# Designing a nanobody against a Lampropedia nuclear transport factor 2 family protein

Target, a nuclear transport factor 2 family protein from Lampropedia: MKLFSTKHLTVATAIAAALLAGCTTQQTDDRPPEDIVKTRSTEHWQALMNLDFDKAYTYLAPSVKTVLSADGFKRRFSINPRQKGSPWKKTEVRSVTCADKETCQAKVFVEAQPYIPQFKGMSTTTVTDEQWVYQDGQWWLYMK

Starting nanobody, numbered sequentially: EVQLVESGGGLVQAGGSLRLSCVASGINLSGTTTAWYRQPPGNERDWVATILRPYKDYADSVKGRFTVSRDNAKNTLYLQMNSLEPEDTATYYCWDFSLIIWGQGTLVTVSS

In silico complex, binder last:
């Protein structure tokens, strides 16, 4: 009788503990936000460098995707048909600064060799700013 | 996130002038290469003008009439368009060479 009740309480406690452990093991990523954003910005740019605009689009915030379609996103990058390979030759996330738990700014170095008929083989560089936002348990690229 | 916002378009009579602006955010125009393009109705986008420090370059059709310039303090690229012709009717865009992105454009209509 007592052993049976103790087994039932132990099983119920183990089930409840497993459910609580399941809830407590729902971890947010323990890496600093700066490291997460650096990694995801790098992946986003790698997708762009591979001309994988569908994959690059997946890094955009859900809120951005409600007003910017994948086709709309691709159209921003009207790459000249005479372009040989990707116009982006090198990218590097140089810094990430987080103002709070929900917003970060990344600075990304970009080197490109776009096809420009009057400037064949020209190499150009810039540093661009990216705003990253935390939504629904993930860091996303915010674009307007 | 980089935005390029063109403004200053409108309706103007042939022989008139307009000054277009491209205001940039998310990028410093002094540290990149940016150009003006235009798209006439029903046609493809055509290159108009580029600043490559220290020089400027222009399409043959606009040489002597158009001047590109940049104000680094305002992070703004300008296109001064003089002696406008009906053939200059187009949507004008700025474009960044490194990010390969376009602005939304500003419409210029030149009436005869």
């Amino acid at each position: 009788m007592k052993l049976f009740s103790t087994k039932h309480l132990t099983v119920a406690t183990a089930i409840a503990a497993a459910l609580l452990a399941g809830c407590t093991t729902q971890q947010t990523d323990d890496r600093p936000p700066e490291d997460i954003v650096k990694t995801r910005s790098t992946e986003h740019w790698q997708a762009l460098m591979n001309l994988d605009f569908d994959k690059a689009y997946t890094y955009l915030a859900p809120s951005v995707k409600t007003v910017l379609s994948a086709d709309g996103f691709k159209r921003r990058f009207s790459i000249n048909p005479r372009q040989k390979g990707s116009p982006w030759k090198k990218t590097e996330v140089r810094s990430v600064t987080c103002a709070d738990k929900e917003t970060c700014q990344a600075k990304v170095f970009v080197e490109a060799q776009p096809y420009i008929p009057q400037f064949k083989g020209m190499s150009t560089t810039t540093v661009t700013d990216e705003q990253w936002v935390y939504q629904d348990g993930q860091w996303w690229l915010y674009m307007k | 996130e980089v935005q390029l916002v063109e403004s200053g378009g409108g309706l103007v009579q042939a022989g008139g002038s307009l000054r277009l602006s491209c205001v940039a955010s998310g990028i410093n125009l002094s540290g990149t290469t940016t150009a003006w393009y235009r798209q006439p109705p029903g046609n493809e986008r055509d290159w108009v003008a580029t600043i490559l420090r220290p020089y400027k370059d222009y399409a043959d059709s606009v040489k002597g009439r158009f001047t590109v310039s940049r104000d680094n303090a305002k992070n703004t690229l300008y296109l001064q368009m003089n002696s406008l012709e009906p053939e200059d009717t187009a949507t004008y865009y700025c474009w960044d060479f490194s990010l390969i992105i376009w602005g939304q454009g500003t419409l210029v209509t030149v009436s005869s």

All structures and binding outcomes here are computed predictions, not measurements.

## The binder's CDR3 and neighbouring loops

Problem: In the binder, leucine 52 goes to threonine, phenylalanine 97 to valine and isoleucine 100 to serine. On the target, the leucine touches Phe119; the phenylalanine Ile116, Met122 and Thr124; the isoleucine Pro87, Trp88 and Pro114. Is predicted binding tighter or looser?

Solution: Much looser, with no reliable placement. Shrinking three hydrophobic side chains probably removes too much packing.

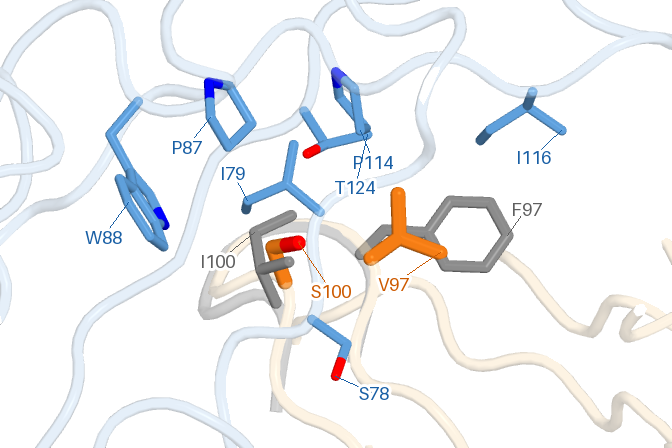
Isoleucine 100 to serine and phenylalanine 97 to valine near target Trp88 and Ile116, with old side chains gray, new ones orange and target residues blue. Only one of the repeated predictions is pictured each time, with dashes for its possible hydrogen bonds; the discussion ignores those that don't recur across predictions.

Problem: Glycine 26 goes to leucine, isoleucine 27 to threonine and phenylalanine 97 to methionine. The glycine's backbone hydrogen-bonds to target Thr128 and Asp129; the isoleucine touches target Thr126. Is modelled binding stronger, weaker or unchanged?

Solution: Far weaker, without a settled pose. Lost glycine flexibility or hydrophobic contact could be responsible.

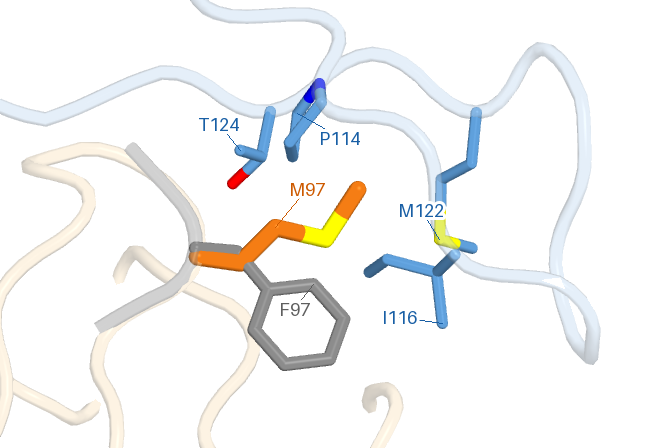
Phenylalanine 97 to methionine near target Ile116 and Met122.

Problem: Glycine 26 goes to glutamate, threonine 32 to alanine and serine 98 to asparagine. The threonine grazes target Thr125 and Thr126; the serine hydrogen-bonds to target Trp88, Thr124 and Thr125. Does binding change at all?

Solution: Yes, it is predicted to weaken sharply, leaving the pose uncertain. Asparagine may not fit serine's hydrogen-bond network.

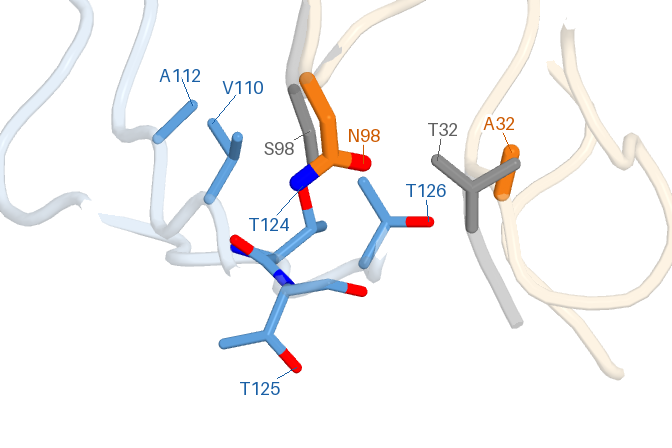
Serine 98 to asparagine and threonine 32 to alanine near target Thr124 to Thr126.

Problem: At those same contacts, threonine 32 goes to aspartate, serine 98 to leucine and isoleucine 100 to valine. What is the predicted consequence?

Solution: Greatly reduced binding, in a different pose. Binder Leu98 packs against target Ala112 and Thr124 to Thr126 without hydrogen bonds, and Val100 moves to target Trp45 and Phe77. Serine's bonds may help set the orientation.

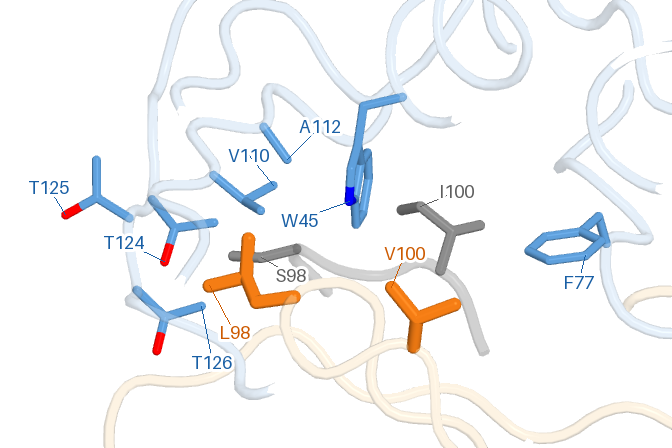
Serine 98 to leucine and isoleucine 100 to valine near target Thr124, Trp45 and Phe77.

Problem: Leucine 52 goes to threonine, aspartate 57 to lysine and phenylalanine 97 to leucine. The aspartate brushes target Phe119. Is expected binding tighter or looser?

Solution: Looser. Binder Lys57 meets target Phe119, but Thr52 loses it, and Leu97 touches only target Pro114 and Ile116. Thinner coverage of this hydrophobic loop is a plausible cause.

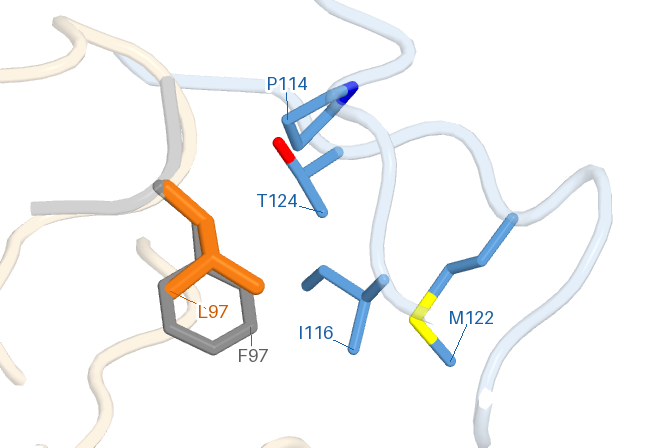
Phenylalanine 97 to leucine near target Pro114 and Ile116.

Problem: Leucine 29, which has no stable contact, goes to serine. Phenylalanine 97 goes to valine and serine 98 to threonine, both at target Thr124. Is predicted binding stronger, weaker or unchanged?

Solution: Stronger, and this design becomes the parent sequence. Binder Thr98 keeps hydrogen bonds to target Trp88 and Thr124 and reaches Val110, while the valine's backbone bonds to target Thr124. Threonine's added methyl may improve packing while preserving the hydroxyl, though no replacement is isolated. Contacts with target Ile116 to Gln118 grow, but binder Glu1 loses its salt bridge to target Arg76.

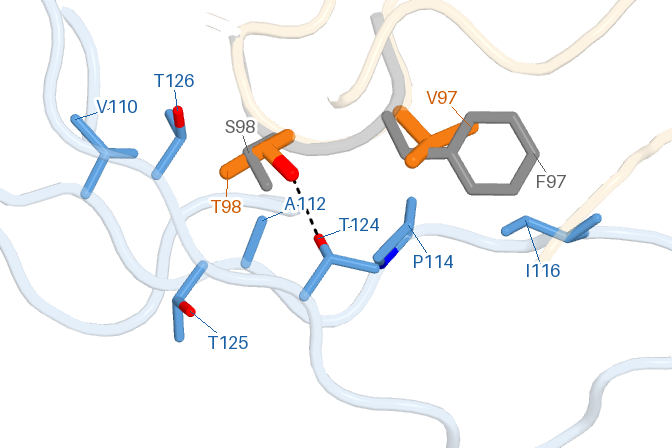
Serine 98 to threonine and phenylalanine 97 to valine near target Val110, Ile116 and Thr124.

## The target's Trp88 and Phe119 loops

Problem: Threonine 33 goes to phenylalanine, proline 54 to serine and isoleucine 100 to serine. Only the isoleucine has steady contacts, with target Pro87 and Trp88. Is binding affected?

Solution: Yes, predicted binding weakens. Binder Ser100 trades that packing for a backbone hydrogen bond with target Ser78, probably a poor exchange.

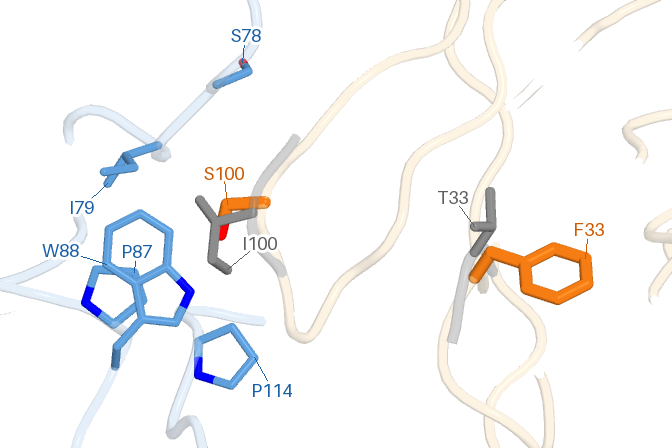
Isoleucine 100 to serine and threonine 33 to phenylalanine, with target Ser78, Pro87 and Trp88.

Problem: Leucine 52 goes to threonine, aspartate 57 to glutamate and isoleucine 100 to serine. The leucine touches target Phe119 and Met122, the aspartate Gln118 and Phe119. What happens to modelled binding?

Solution: It falls steeply. Binder positions 52 and 57 keep their partners, but Ser100 loses target Pro87 and Val97 loses target Thr124, suggesting a loosened CDR3.

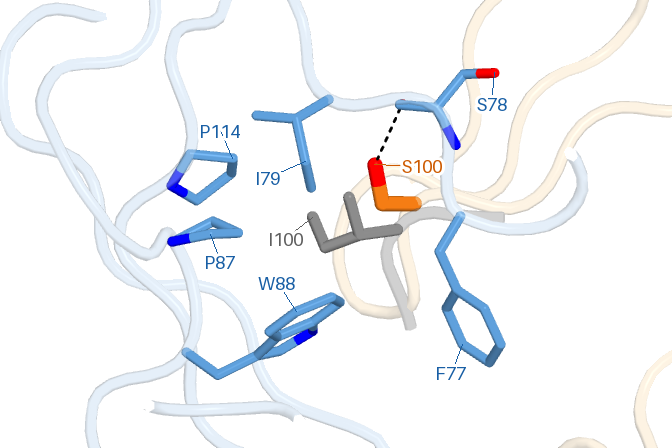
Isoleucine 100 to serine near target Ser78, Pro87 and Trp88.

Problem: Leucine 52 goes to alanine, threonine 98 to aspartate and isoleucine 101 to proline. The threonine rests against target Val110, the isoleucine against target Phe77. Is predicted binding tighter or looser?

Solution: Far looser, with no dependable pose. Burying a charge or constraining the backbone with proline could disrupt CDR3.

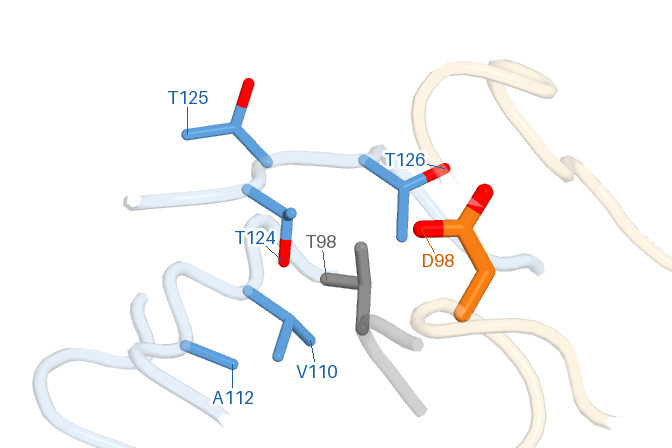
Threonine 98 to aspartate, overlaid on the parent pose near target Val110 and Thr124.

Problem: Threonine 50, touching target Ile116 and Phe119, goes to tyrosine, alongside leucine 52 to isoleucine and isoleucine 100 to arginine. Is expected binding stronger, weaker or unchanged?

Solution: Much weaker, and the binder cannot be placed reliably. Tyrosine may crowd the loop, and charged arginine probably suits the nonpolar patch poorly.

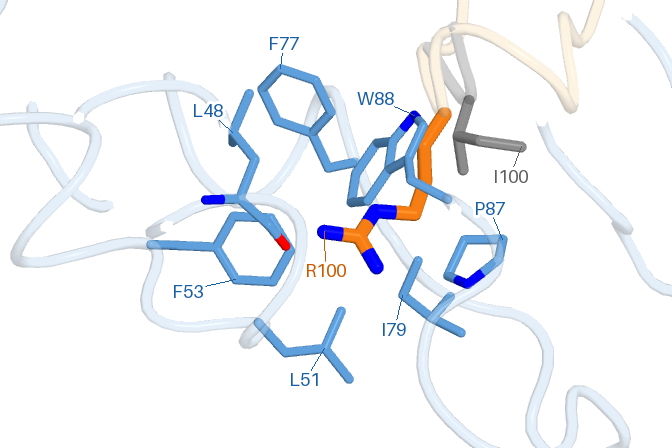
Isoleucine 100 to arginine, overlaid on the parent pose near target Phe77, Pro87 and Trp88.

Problem: Threonine 98 goes to glutamine, isoleucine 100 to tyrosine and isoleucine 101 to serine. Their target partners include Thr124, Trp88 and Phe77, respectively. Does binding respond?

Solution: Yes, predicted binding weakens greatly, with no clear pose. Two compact side chains grow and a hydrophobic one turns polar, probably spoiling the fit.

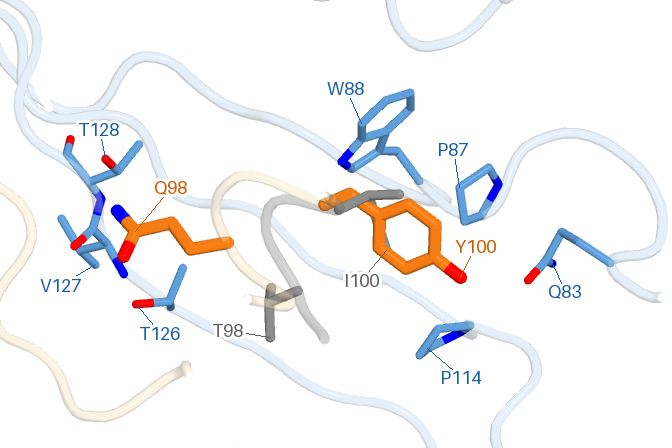
Threonine 98 to glutamine and isoleucine 100 to tyrosine, overlaid on the parent pose near target Trp88 and Thr126.

## The binder's CDR1 and CDR2 edges

Problem: Asparagine 28 goes to isoleucine, threonine 33 to phenylalanine and aspartate 57 to glutamate. The asparagine skims target Thr128 and Asp129, the threonine has no steady partner, and the aspartate touches target Gln118 and Phe119. What is the predicted effect?

Solution: Enhanced binding, and all three replacements join the parent sequence. Binder Glu57 keeps the same partners, Ile28 grazes target Asp129, and Phe33 makes no lasting contact. These contacts do not explain the gain.

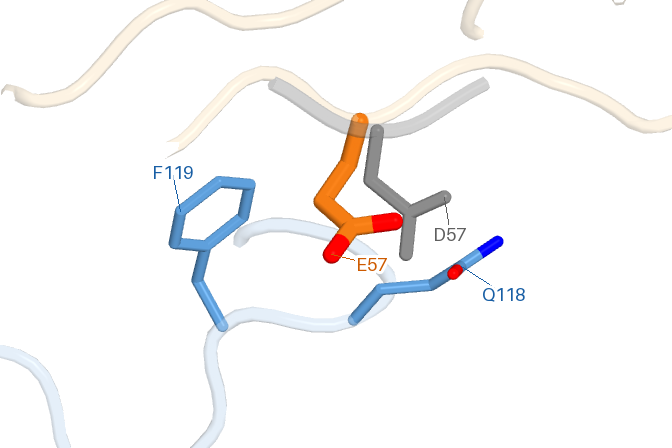
Aspartate 57 to glutamate beside target Gln118 and Phe119.

Problem: Threonine 32 goes to asparagine, lysine 56 to threonine and isoleucine 100 to serine. Only the isoleucine packs firmly, against target Pro87 and Trp88. Is modelled binding tighter or looser?

Solution: Much looser. Binder Ser100 keeps target Trp88 and bonds to the backbone of target Ser78, but loses Pro87. Again, serine seems unable to replace isoleucine's hydrophobic bulk.

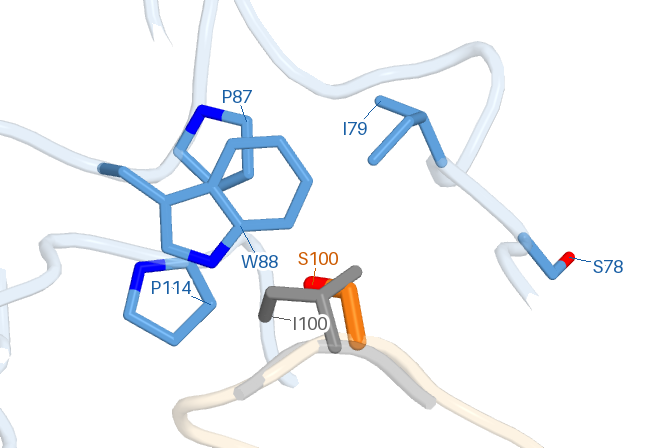
Isoleucine 100 to serine near target Ser78, Pro87 and Trp88.

Problem: Serine 29 goes to glutamate, threonine 32 to phenylalanine and tyrosine 58 to leucine. The serine hydrogen-bonds to target Asp129; the others make only glancing contacts. Is predicted binding stronger, weaker or unchanged?

Solution: Weaker, although binder Glu29 gains backbone hydrogen bonds with target Thr126 and Val127. Losing serine's bond and placing a negative charge near target Asp129 may outweigh them.

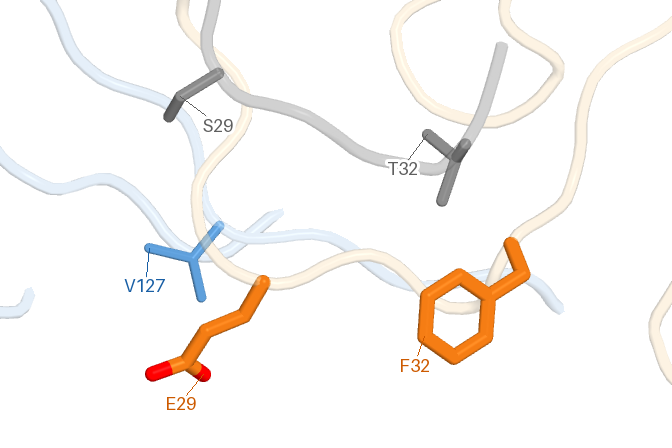
Serine 29 to glutamate and threonine 32 to phenylalanine near target Val127, with the old binder overlaid on the new pose.

## The target's strands around Val110

Problem: Serine 30, hydrogen-bonded to target Thr126, goes to threonine. Threonine 50 goes to alanine and threonine 98 to asparagine, at target Ile116 and Val110 respectively. Does this alter binding?

Solution: Yes, expected binding drops sharply, leaving no trustworthy pose. Asparagine probably cannot reproduce threonine's combination of hydroxyl and methyl.

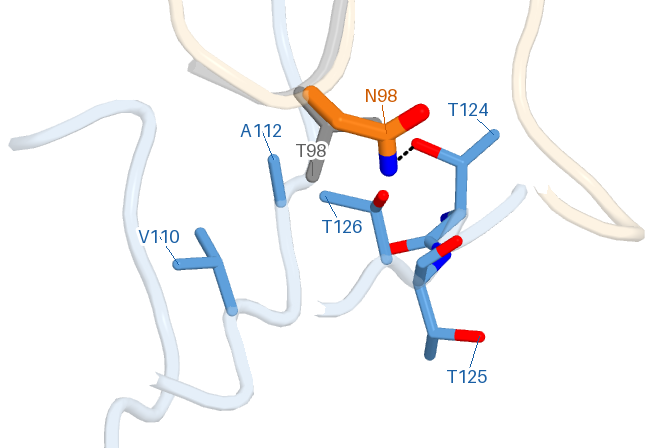
Threonine 98 to asparagine near target Val110 and Thr124.

Problem: Glutamate 57 goes to valine, leucine 99 to tyrosine and isoleucine 100 to leucine. Binder Leu99 nestles among target Trp45, Val110, Thr126 and Thr128. What follows for predicted binding?

Solution: It is greatly reduced, and the pose is unresolved. Tyrosine may be too large for that pocket.

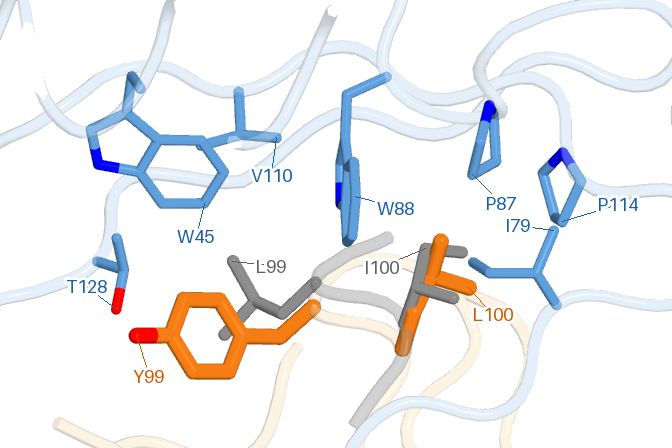
Isoleucine 100 to leucine and leucine 99 to tyrosine near target Trp45, Trp88 and Val110.

Problem: Leucine 52 goes to lysine, tyrosine 55 to valine and leucine 99 to phenylalanine. The first two touch target Phe119. Is predicted binding tighter or looser?

Solution: Far looser, with no convincing placement. Another ring may overfill the pocket, though disturbed packing around target Phe119 could also contribute.

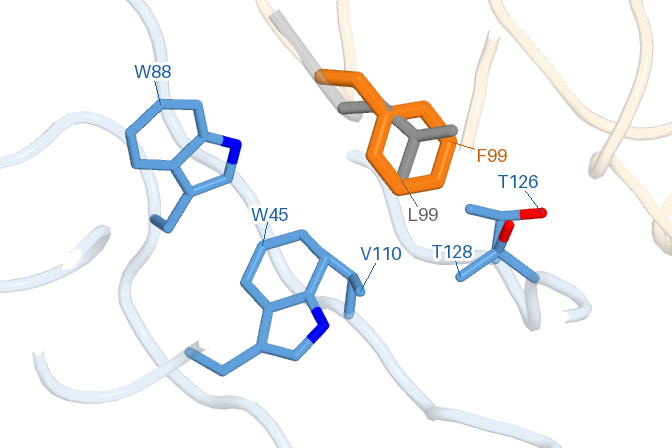
Leucine 99 to phenylalanine near target Trp45 and Val110.

## The whole interface

The best design overall: EVQLVESGGGLVQAGGSLRLSCVASGIISSGTFTAWYRQPPGNERDWVATILRPYKEYADSVKGRFTVSRDNAKNTLYLQMNSLEPEDTATYYCWDVTLIIWGQGTLVTVSS

It carries leucine 29 to serine, phenylalanine 97 to valine and serine 98 to threonine, then asparagine 28 to isoleucine, threonine 33 to phenylalanine and aspartate 57 to glutamate. Its predicted binding is far better than the starting nanobody's, with moderate confidence in the interface.

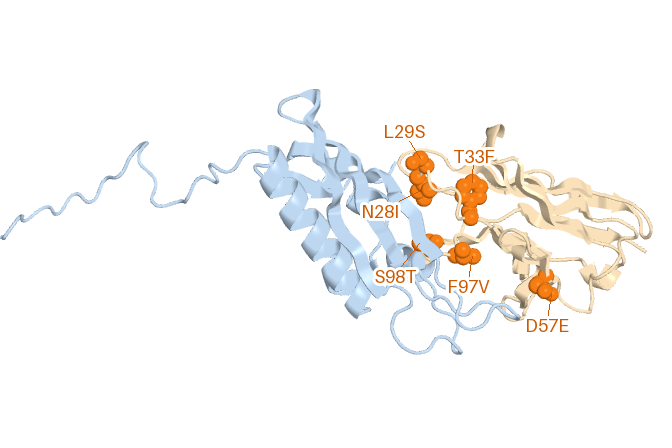
The final complex, with the target pale blue, the binder pale orange and changed side chains as orange spheres.

The predictions favor a CDR3 with branched, mostly hydrophobic side chains: binder Val97 against target Ile116 and Thr124, Leu99 between target Trp45 and Val110, Ile100 on target Pro87 and Trp88, and Ile101 on target Phe77. At binder position 98 they favor a small hydroxyl-bearing residue that bonds to target Thr124. Binder Thr50, Leu52, Tyr55 and Glu57 surround target Phe119, while binder Ser29 and Ser30 hydrogen-bond to target Asp129 and Thr126.

Because replacements come in groups, individual blame remains an inference. Still, the predictions argue against aromatic rings at binder position 99, larger or charged residues at 98, and giving up Leu52, Ile100 or Ile101.